Mutating a nanobody against a CopG family regulator

The target is a CopG family transcriptional regulator from Corynebacterium, possibly one domain of it: MSYQDLVAITPATVDLSVASESMAYGDEEGAVIDLLIEAQKSGELSSGMIEAALRCELDRPYIELVEELAREIPS

The starting nanobody, numbered sequentially along the chain: QVQLQESGGGLVQPGGSLRLSCAASGDFSGVNLTGWYRQAPGHQRELVAVKLRLPNIFYTESVKGRFTISRDNARKMVYLQMNSLKPEDTAVYYCNAYAKETTGGITTREEYWGQGTQVTVSS

Folding the sequences together gives this model.
């Protein structure tokens, strides 16, 4: 899984501008988190997006953030 | 290499405020995440707040609306403003940074921790 694969399953209404700017800095792990946070802001963060993010190559602090965001999705 | 040192901890009454500071030395420009964690006696370390390189910030639920993280790249500082403090906030607070650099096609990834600063909220 890559950032581009995550974008492909992200609802079109989610604002990509912050995540795209992180990619421009070469911060792909930050871009993954930015995308999840932006989806949360619009009420569109899904378990599918969480699962896809966890399949990206993320170091420990980013994995922890994805797990924290997952806990905030209503069951 | 980045070295982190916290300051600003202390004893405060419930409802009070403290501002924690984290001074970085070394190359701060490669730091993509900065954050604060805390650990109370007998508890696991927990994430409090994380600042990404751009505007996004994550706060754990128990501190939302009370704590504010900020980052000053010019001064190499990370701050945690803690308002409306509760006894449950009593812990050692640790500054954390994650840096990623690519030089000559080699990517290095380093996570750095401060030594901690004690915050005690007690009546």
């Amino acid at each position: 899984m890559s950032y581009q694969d995550l974008v492909a399953i992200t609802p079109a209404t989610v604002d990509l501008s912050v995540a795209s700017e992180s990619m421009a800095y070469g911060d792909e792990e930050g871009a993954v988190i930015d995308l999840l946070i932006e989806a949360q802001k619009s009420g569109e963060l899904s378990s599918g997006m969480i699962e896809a993010a966890l399949r990206c190559e993320l170091d420990r602090p980013y994995i922890e953030l994805v797990e924290e965001l997952a806990r905030e999705i209503p069951s | 290499q980045v070295q982190l040192q916290e300051s600003g901890g202390g004893l405060v009454q419930p409802g009070g405020s403290l501002r924690l500071s984290c001074a970085a030395s070394g190359d701060f420009s490669g730091v993509n995440l900065t954050g604060w964690y805390r650990q109370a006696p007998g508890h696991q370390r927990e994430l409090v707040a994380v600042k990404l390189r751009l505007p996004n910030i994550f706060y754990t639920e128990s501190v939302k609306g009370r704590f504010t993280i900020s980052r000053d790249n010019a001064r190499k500082m990370v701050y945690l403003q803690m308002n409306s403090l509760k006894p449950e906030d009593t812990a050692v607070y640790y500054c954390n940074a994650y840096a990623k650099e690519t030089t000559g096609g080699i990517t290095t990834r380093e996570e750095y921790w401060g030594q901690g600063t004690q915050v005690t909220v007690s009546s």

Nothing here was measured in a lab: the structures are computed, and each effect is judged by how a prediction model scores the interface.

1. The first candidate combines L52Q in CDR2 with Y98V in CDR3. L52 rests on the target's helical G30 and I33, while Y98 hydrogen bonds to target D59 and lies against P61 and Y62. Predicted affinity falls sharply. The model finds no reliable placement for the nanobody, so there are no new contacts to read. Making one hydrophobic contact polar while removing an aromatic from another may be too much.

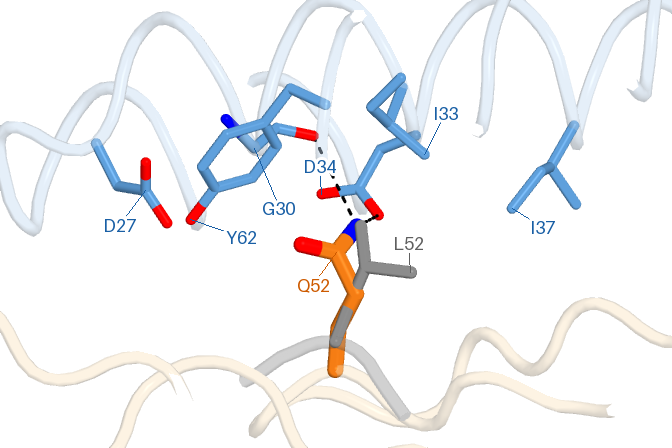
L52Q beside target G30 and I33, with the old side chain gray, the new one orange and target residues blue. Dashes in these pictures mark polar contacts in a single prediction; some don't hold up in repeat predictions, and the text doesn't count them.

2. Next come N56R and F58N in CDR2, with Y98L. N56 hydrogen bonds to target D34, E38 and K41, F58 covers L65, E68, L69 and E72 on another helix, and Y98 holds the D59 site. The candidate is far inferior by the score. Again the pose is uncertain, plausibly because two aromatic anchors and a polar network are disturbed together.

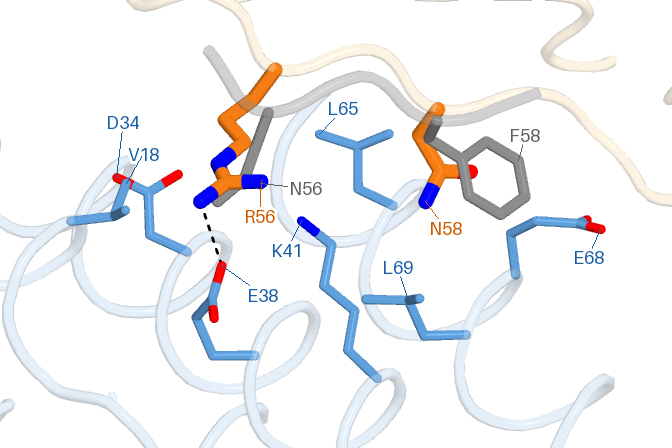
N56R and F58N with target D34, E38, K41, L65, E68 and L69.

3. L33N in CDR1 accompanies L52I and F58W. L33 nestles against target P61, Y62 and L65, L52 against G30 and I33, and F58 along the L65 helix. Together they are predicted to impair binding severely. N33 keeps only Y62, now with a hydrogen bond, and I52 keeps only I33. W58 retains its neighbours and hydrogen bonds to target E72, although framework K64 loses its salt bridge there. Thinner packing at 33 and 52 seems the likelier cost.

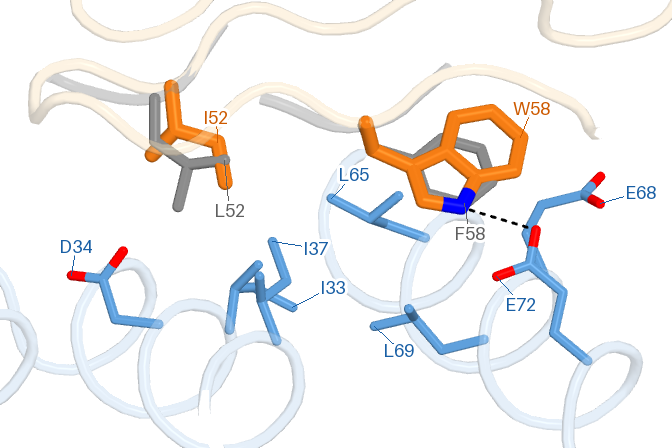
F58W and L52I with target I33, I37, L65, E68, L69 and E72.

4. This candidate carries N32D in CDR1 and R109T in CDR3. N32 only grazes target D27 and Y62, whereas R109 forms a salt bridge with D59. Predicted affinity falls. T109 hardly reaches D59, and D32 puts a carboxylate beside the target's D27. Both mutations make the nanobody more negative, which probably suits these acidic loops poorly.

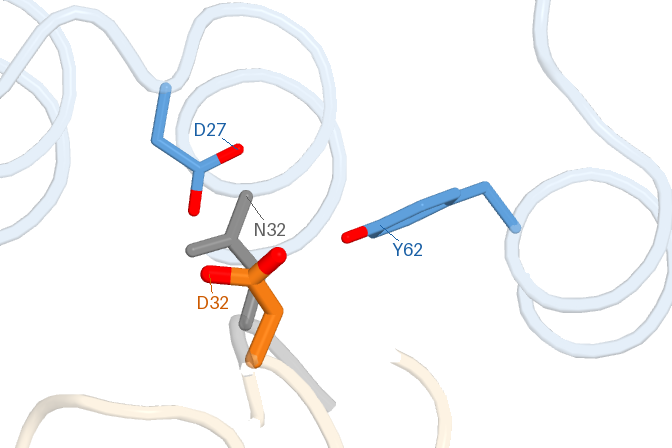
N32D with target D27 and Y62.

5. L52A and L54Y both alter CDR2, where L52 meets target G30 and I33 and L54 spreads over V18, E21, S22 and Y25. By the score, the result is much inferior. Neither new residue holds a steady contact, and framework Y37 and L47 lose their packing on target E64, though the nanobody's K100 finds D59. Such distant changes suggest that the whole nanobody shifts.

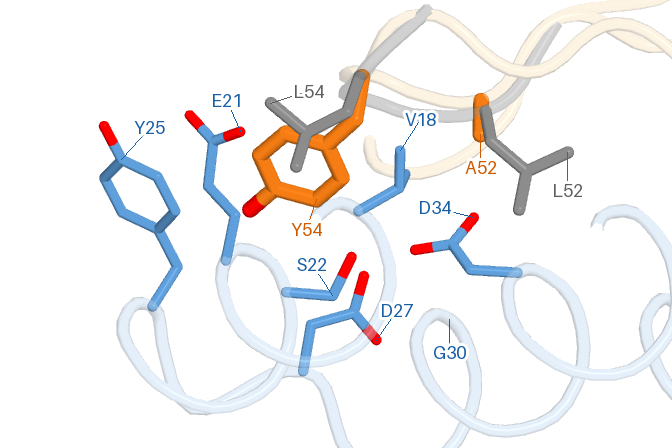
L52A and L54Y with target V18, E21, S22, Y25 and G30.

6. R53L in CDR2 and R109E remove two arginines, one lying on target Y25 and the other paired with D59. Predicted binding is essentially unchanged. L53 brushes target D27, and E109 sits near the like charge of D59. Unless the two effects cancel, the R109 salt bridge is dispensable, which points to N32D as the trouble in candidate 4.

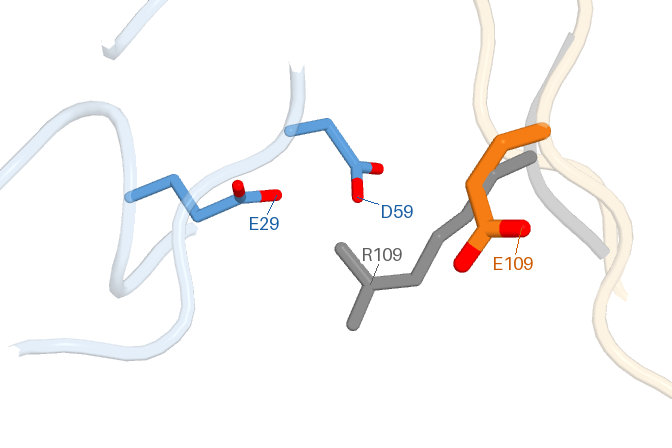
R109E with target E29 and D59.

7. L54P is paired with K100D in CDR3. L54 covers the target patch from V18 to Y25, and K100 lightly touches E29. This pair is predicted to impair binding. P54 barely reaches V18, and D100 has no lasting contact. Proline may constrain CDR2 awkwardly, or aspartate may be unwelcome facing an acidic surface.

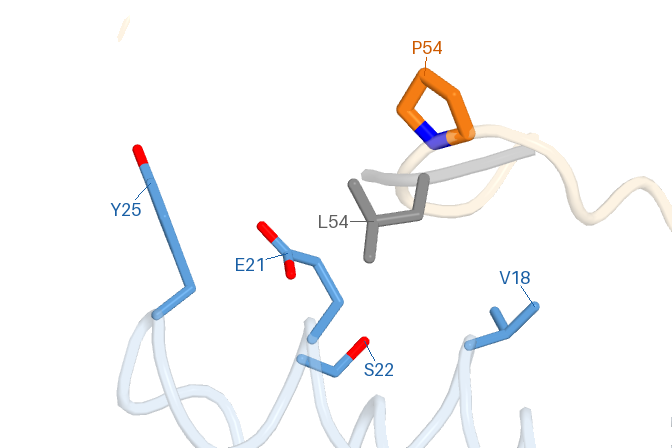
L54P with target V18, E21, S22 and Y25.

8. N56D joins R109E, changing the hydrogen-bond partner of target D34, E38 and K41 and the salt-bridge partner of D59. The score stays about level. D56 forms a salt bridge with K41 and still touches I37, but lies close to both acids, so attraction and repulsion may balance. K100 picks up target D59, perhaps covering for the arginine.

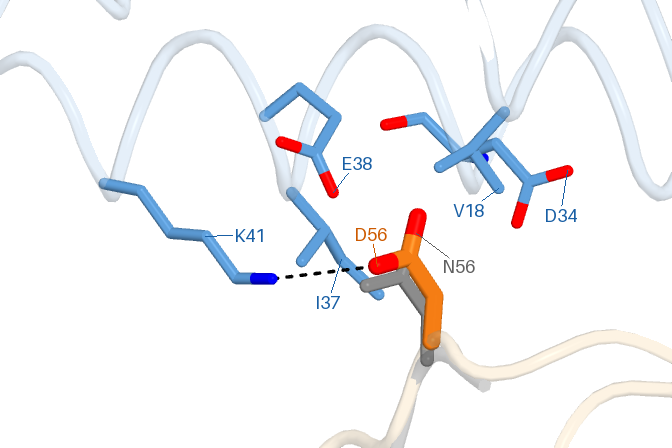
N56D with target D34, I37, E38 and K41.

9. L54V and Y98D shorten the leucine on the target's V18 patch and the tyrosine over D59, P61 and Y62. Predicted affinity drops steeply. V54 keeps most of its neighbours, but D98 keeps only P61. Y37 and L47 lose their packing on target E64, while Y37 and R109 gain hydrogen bonds to R60. I suspect Y98D, which swaps a broad ring for an acid near D59.

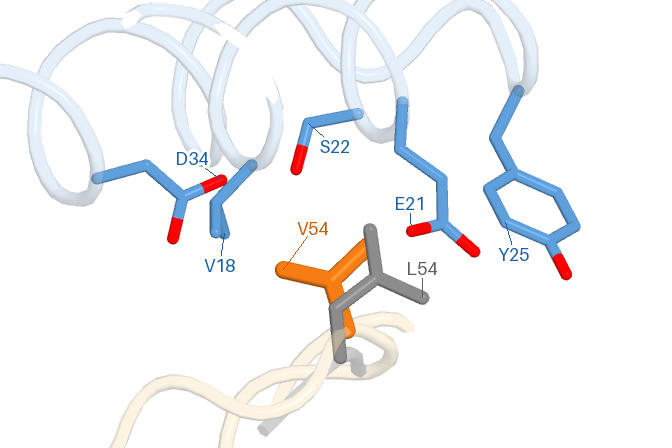
L54V with target V18, E21, S22 and Y25.

10. N32R is combined with R53L. N32 just reaches target D27 and Y62, and R53 leans on Y25. The candidate is superior by the score and replaces the starting design as the current lead. R32 forms a salt bridge with D27, L53 skims the same residue, and K100 pairs with target D59. Charge complementarity at 32 is the likely reason, given the opposite result with aspartate, although N32R is never tested alone.

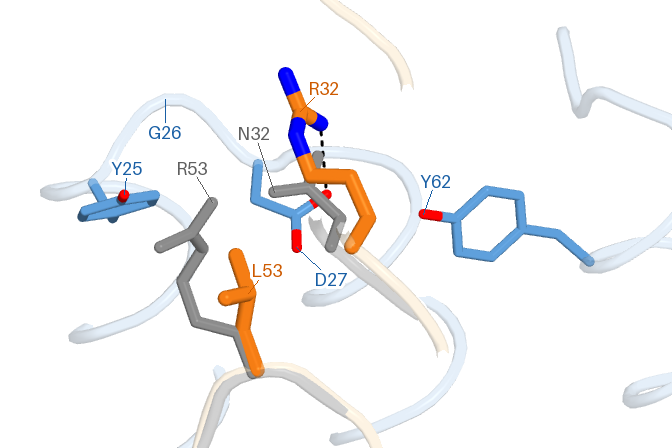
N32R and R53L with target Y25, G26, D27 and Y62.

11. On the current lead, V50I and P55G change CDR2 residues that touch target L65 and V18, respectively. Predicted affinity holds steady, and neither is kept. I50 still sits on L65, G55 lets go of V18, and L47 slips off target E64. An extra methyl at 50 seems tolerated, and the proline's contact looks minor.

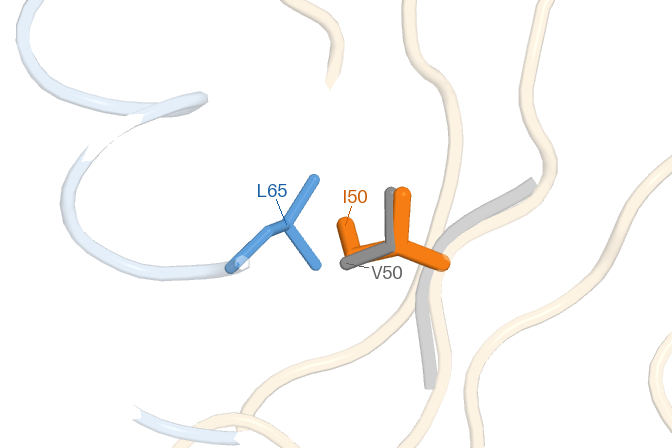
V50I with target L65.

12. I57K in CDR2, F58W and T103V in CDR3 come together. I57 grazes target I37, F58 lies on L65, E68 and L69, and T103 has no regular partner. They are predicted to improve binding, and all three enter the current lead. W58 preserves the packing and hydrogen bonds to E72, as an indole can and a phenyl cannot, while K57 and V103 add no contact. Y37 and Y98 gain hydrogen bonds to target R60 and E29, and K100 loses its bridge to D59. Tryptophan may be the useful change, implying that candidate 3 suffered from its other mutations.

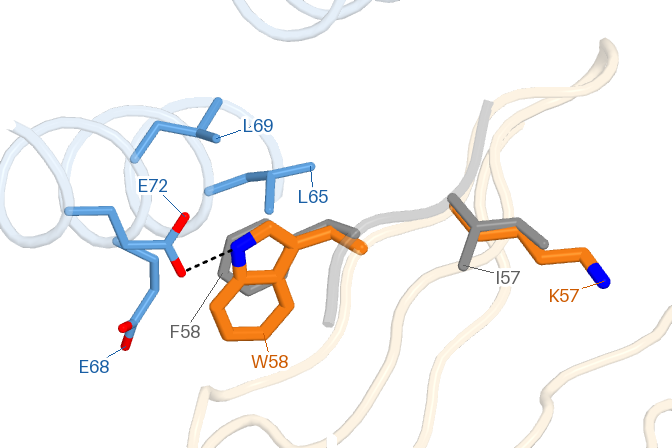
F58W and I57K, shown with target L65, E68, L69 and E72.

13. G30S in CDR1 comes with L54G. The nanobody's G30 makes no steady contact, while L54 lies against target E21, S22 and Y25. Predicted affinity rises, making this the current lead. Neither new residue holds on to the target, but L53 now settles on D27. The contacts explain little, though glycine may let CDR2 relax. The L54 side chain appears unnecessary, so its lost packing probably does not account for candidates 5, 7 and 9.

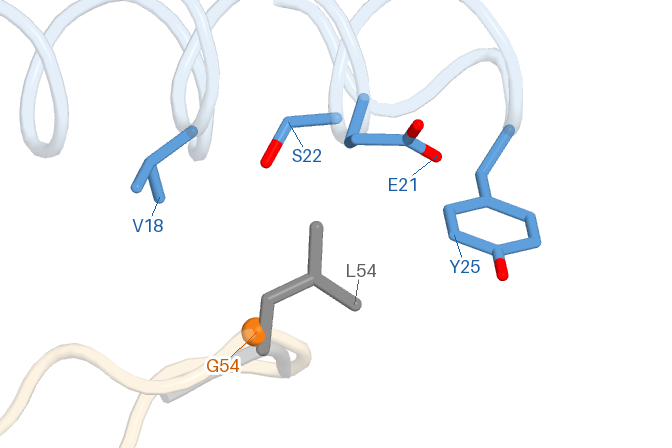
L54G with target V18, E21, S22 and Y25.

14. V50W, P55S and N56M alter the CDR2 contacts with target L65, with V18, and with D34, I37, E38 and K41. The candidate is far inferior to the current lead by the score. W50 reaches target P61 as well as L65, while L33 loses P61 and Y37 loses its bond to R60. S55 hardly meets V18, and M56 packs without any of the asparagine's hydrogen bonds. Crowding at 50 and lost polar pairing at 56 are both plausible causes.

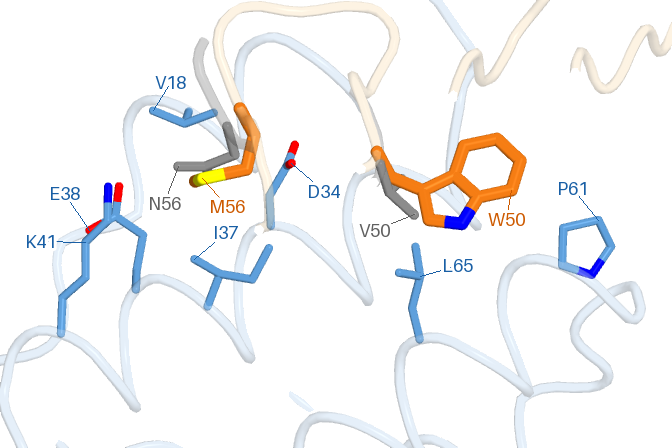
N56M and V50W with target D34, I37, E38, K41, P61 and L65.

15. V50K, L52A and L53V replace the residues on target L65, on G30 and I33, and on D27. Predicted binding weakens. K50 keeps L65 and adds a salt bridge to target E64, but A52 and V53 lose contact, and Y37 and the CDR3 residue E111 both release target R60. The new ion pair apparently cannot repay these losses.

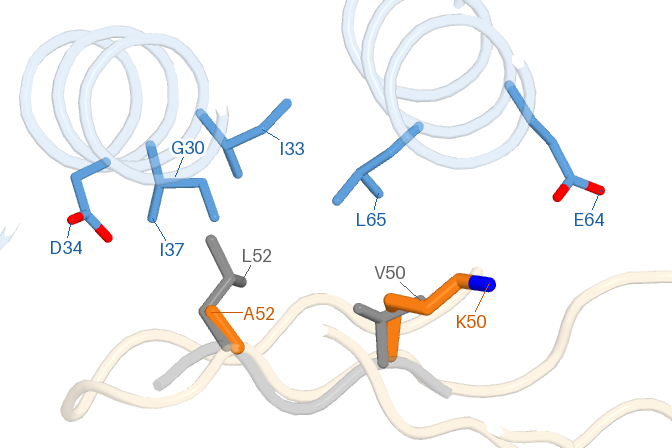
L52A and V50K with target G30, I33, E64 and L65.

16. L33P, K57S and Y98R change the leucine on target P61 and Y62, the lysine grazing I37, and the tyrosine spanning D59, P61 and Y62. They are predicted to impair binding greatly. P33 keeps both neighbours and S57 has none. R98 forms a salt bridge with D59 and hydrogen bonds to the R60 backbone but leaves P61 and Y62, while L52 and L53 come off target G30 and D27. Even a well-matched charge seems a poor substitute for the ring, though proline could also distort CDR1.

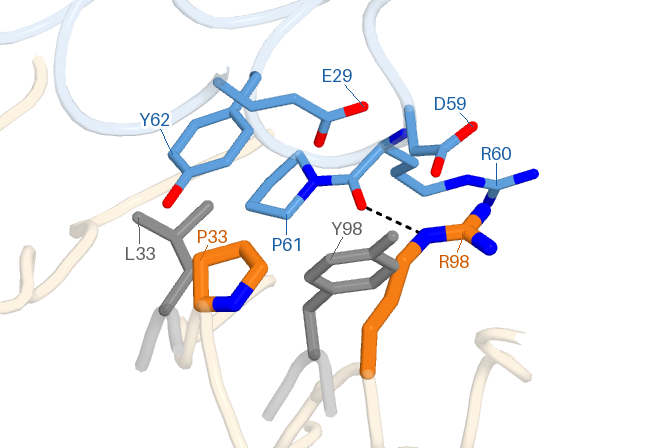
Y98R and L33P with target E29, D59, R60, P61 and Y62.

The best design is candidate 13, carrying G30S, N32R, R53L, L54G, I57K, F58W and T103V. It is far superior to the start by the score, and its interface is confidently predicted: QVQLQESGGGLVQPGGSLRLSCAASGDFSSVRLTGWYRQAPGHQRELVAVKLLGPNKWYTESVKGRFTISRDNARKMVYLQMNSLKPEDTAVYYCNAYAKETVGGITTREEYWGQGTQVTVSS

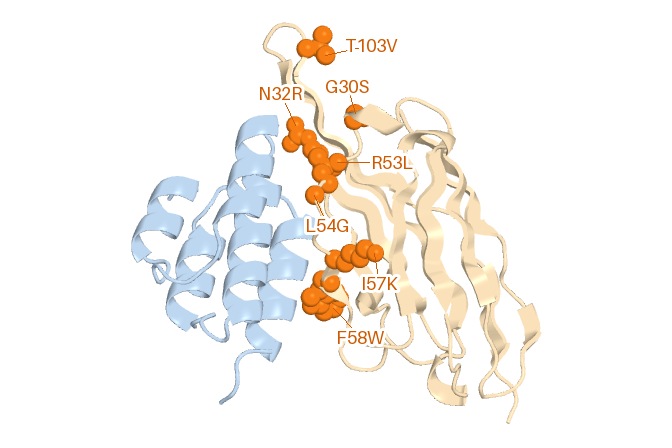
The final complex, with the target pale blue, the nanobody pale orange and side chains that differ from the start as orange spheres.

For this target, the predictions favor a hydrophobic core edged with matched polar groups. The nanobody wants tyrosine at 98 and leucine at 33 over target P61 and Y62, leucine at 52 on G30 and I33, valine or isoleucine at 50 on L65, and an aromatic at 58, probably tryptophan, along the L65 helix. Every candidate that replaces L33, L52 or Y98 scores lower, though always alongside other mutations.

Around that core, they favor arginine at 32 facing target D27, a small polar residue at 56 among D34, E38 and K41, and framework Y37 against R60 and E64. Glycine serves at 54, and positions 55 and 109 appear forgiving. Mutations to avoid, on these predictions, include acids at 32, 98 and possibly 100, tryptophan at 50, and any that trade core packing for an extra salt bridge.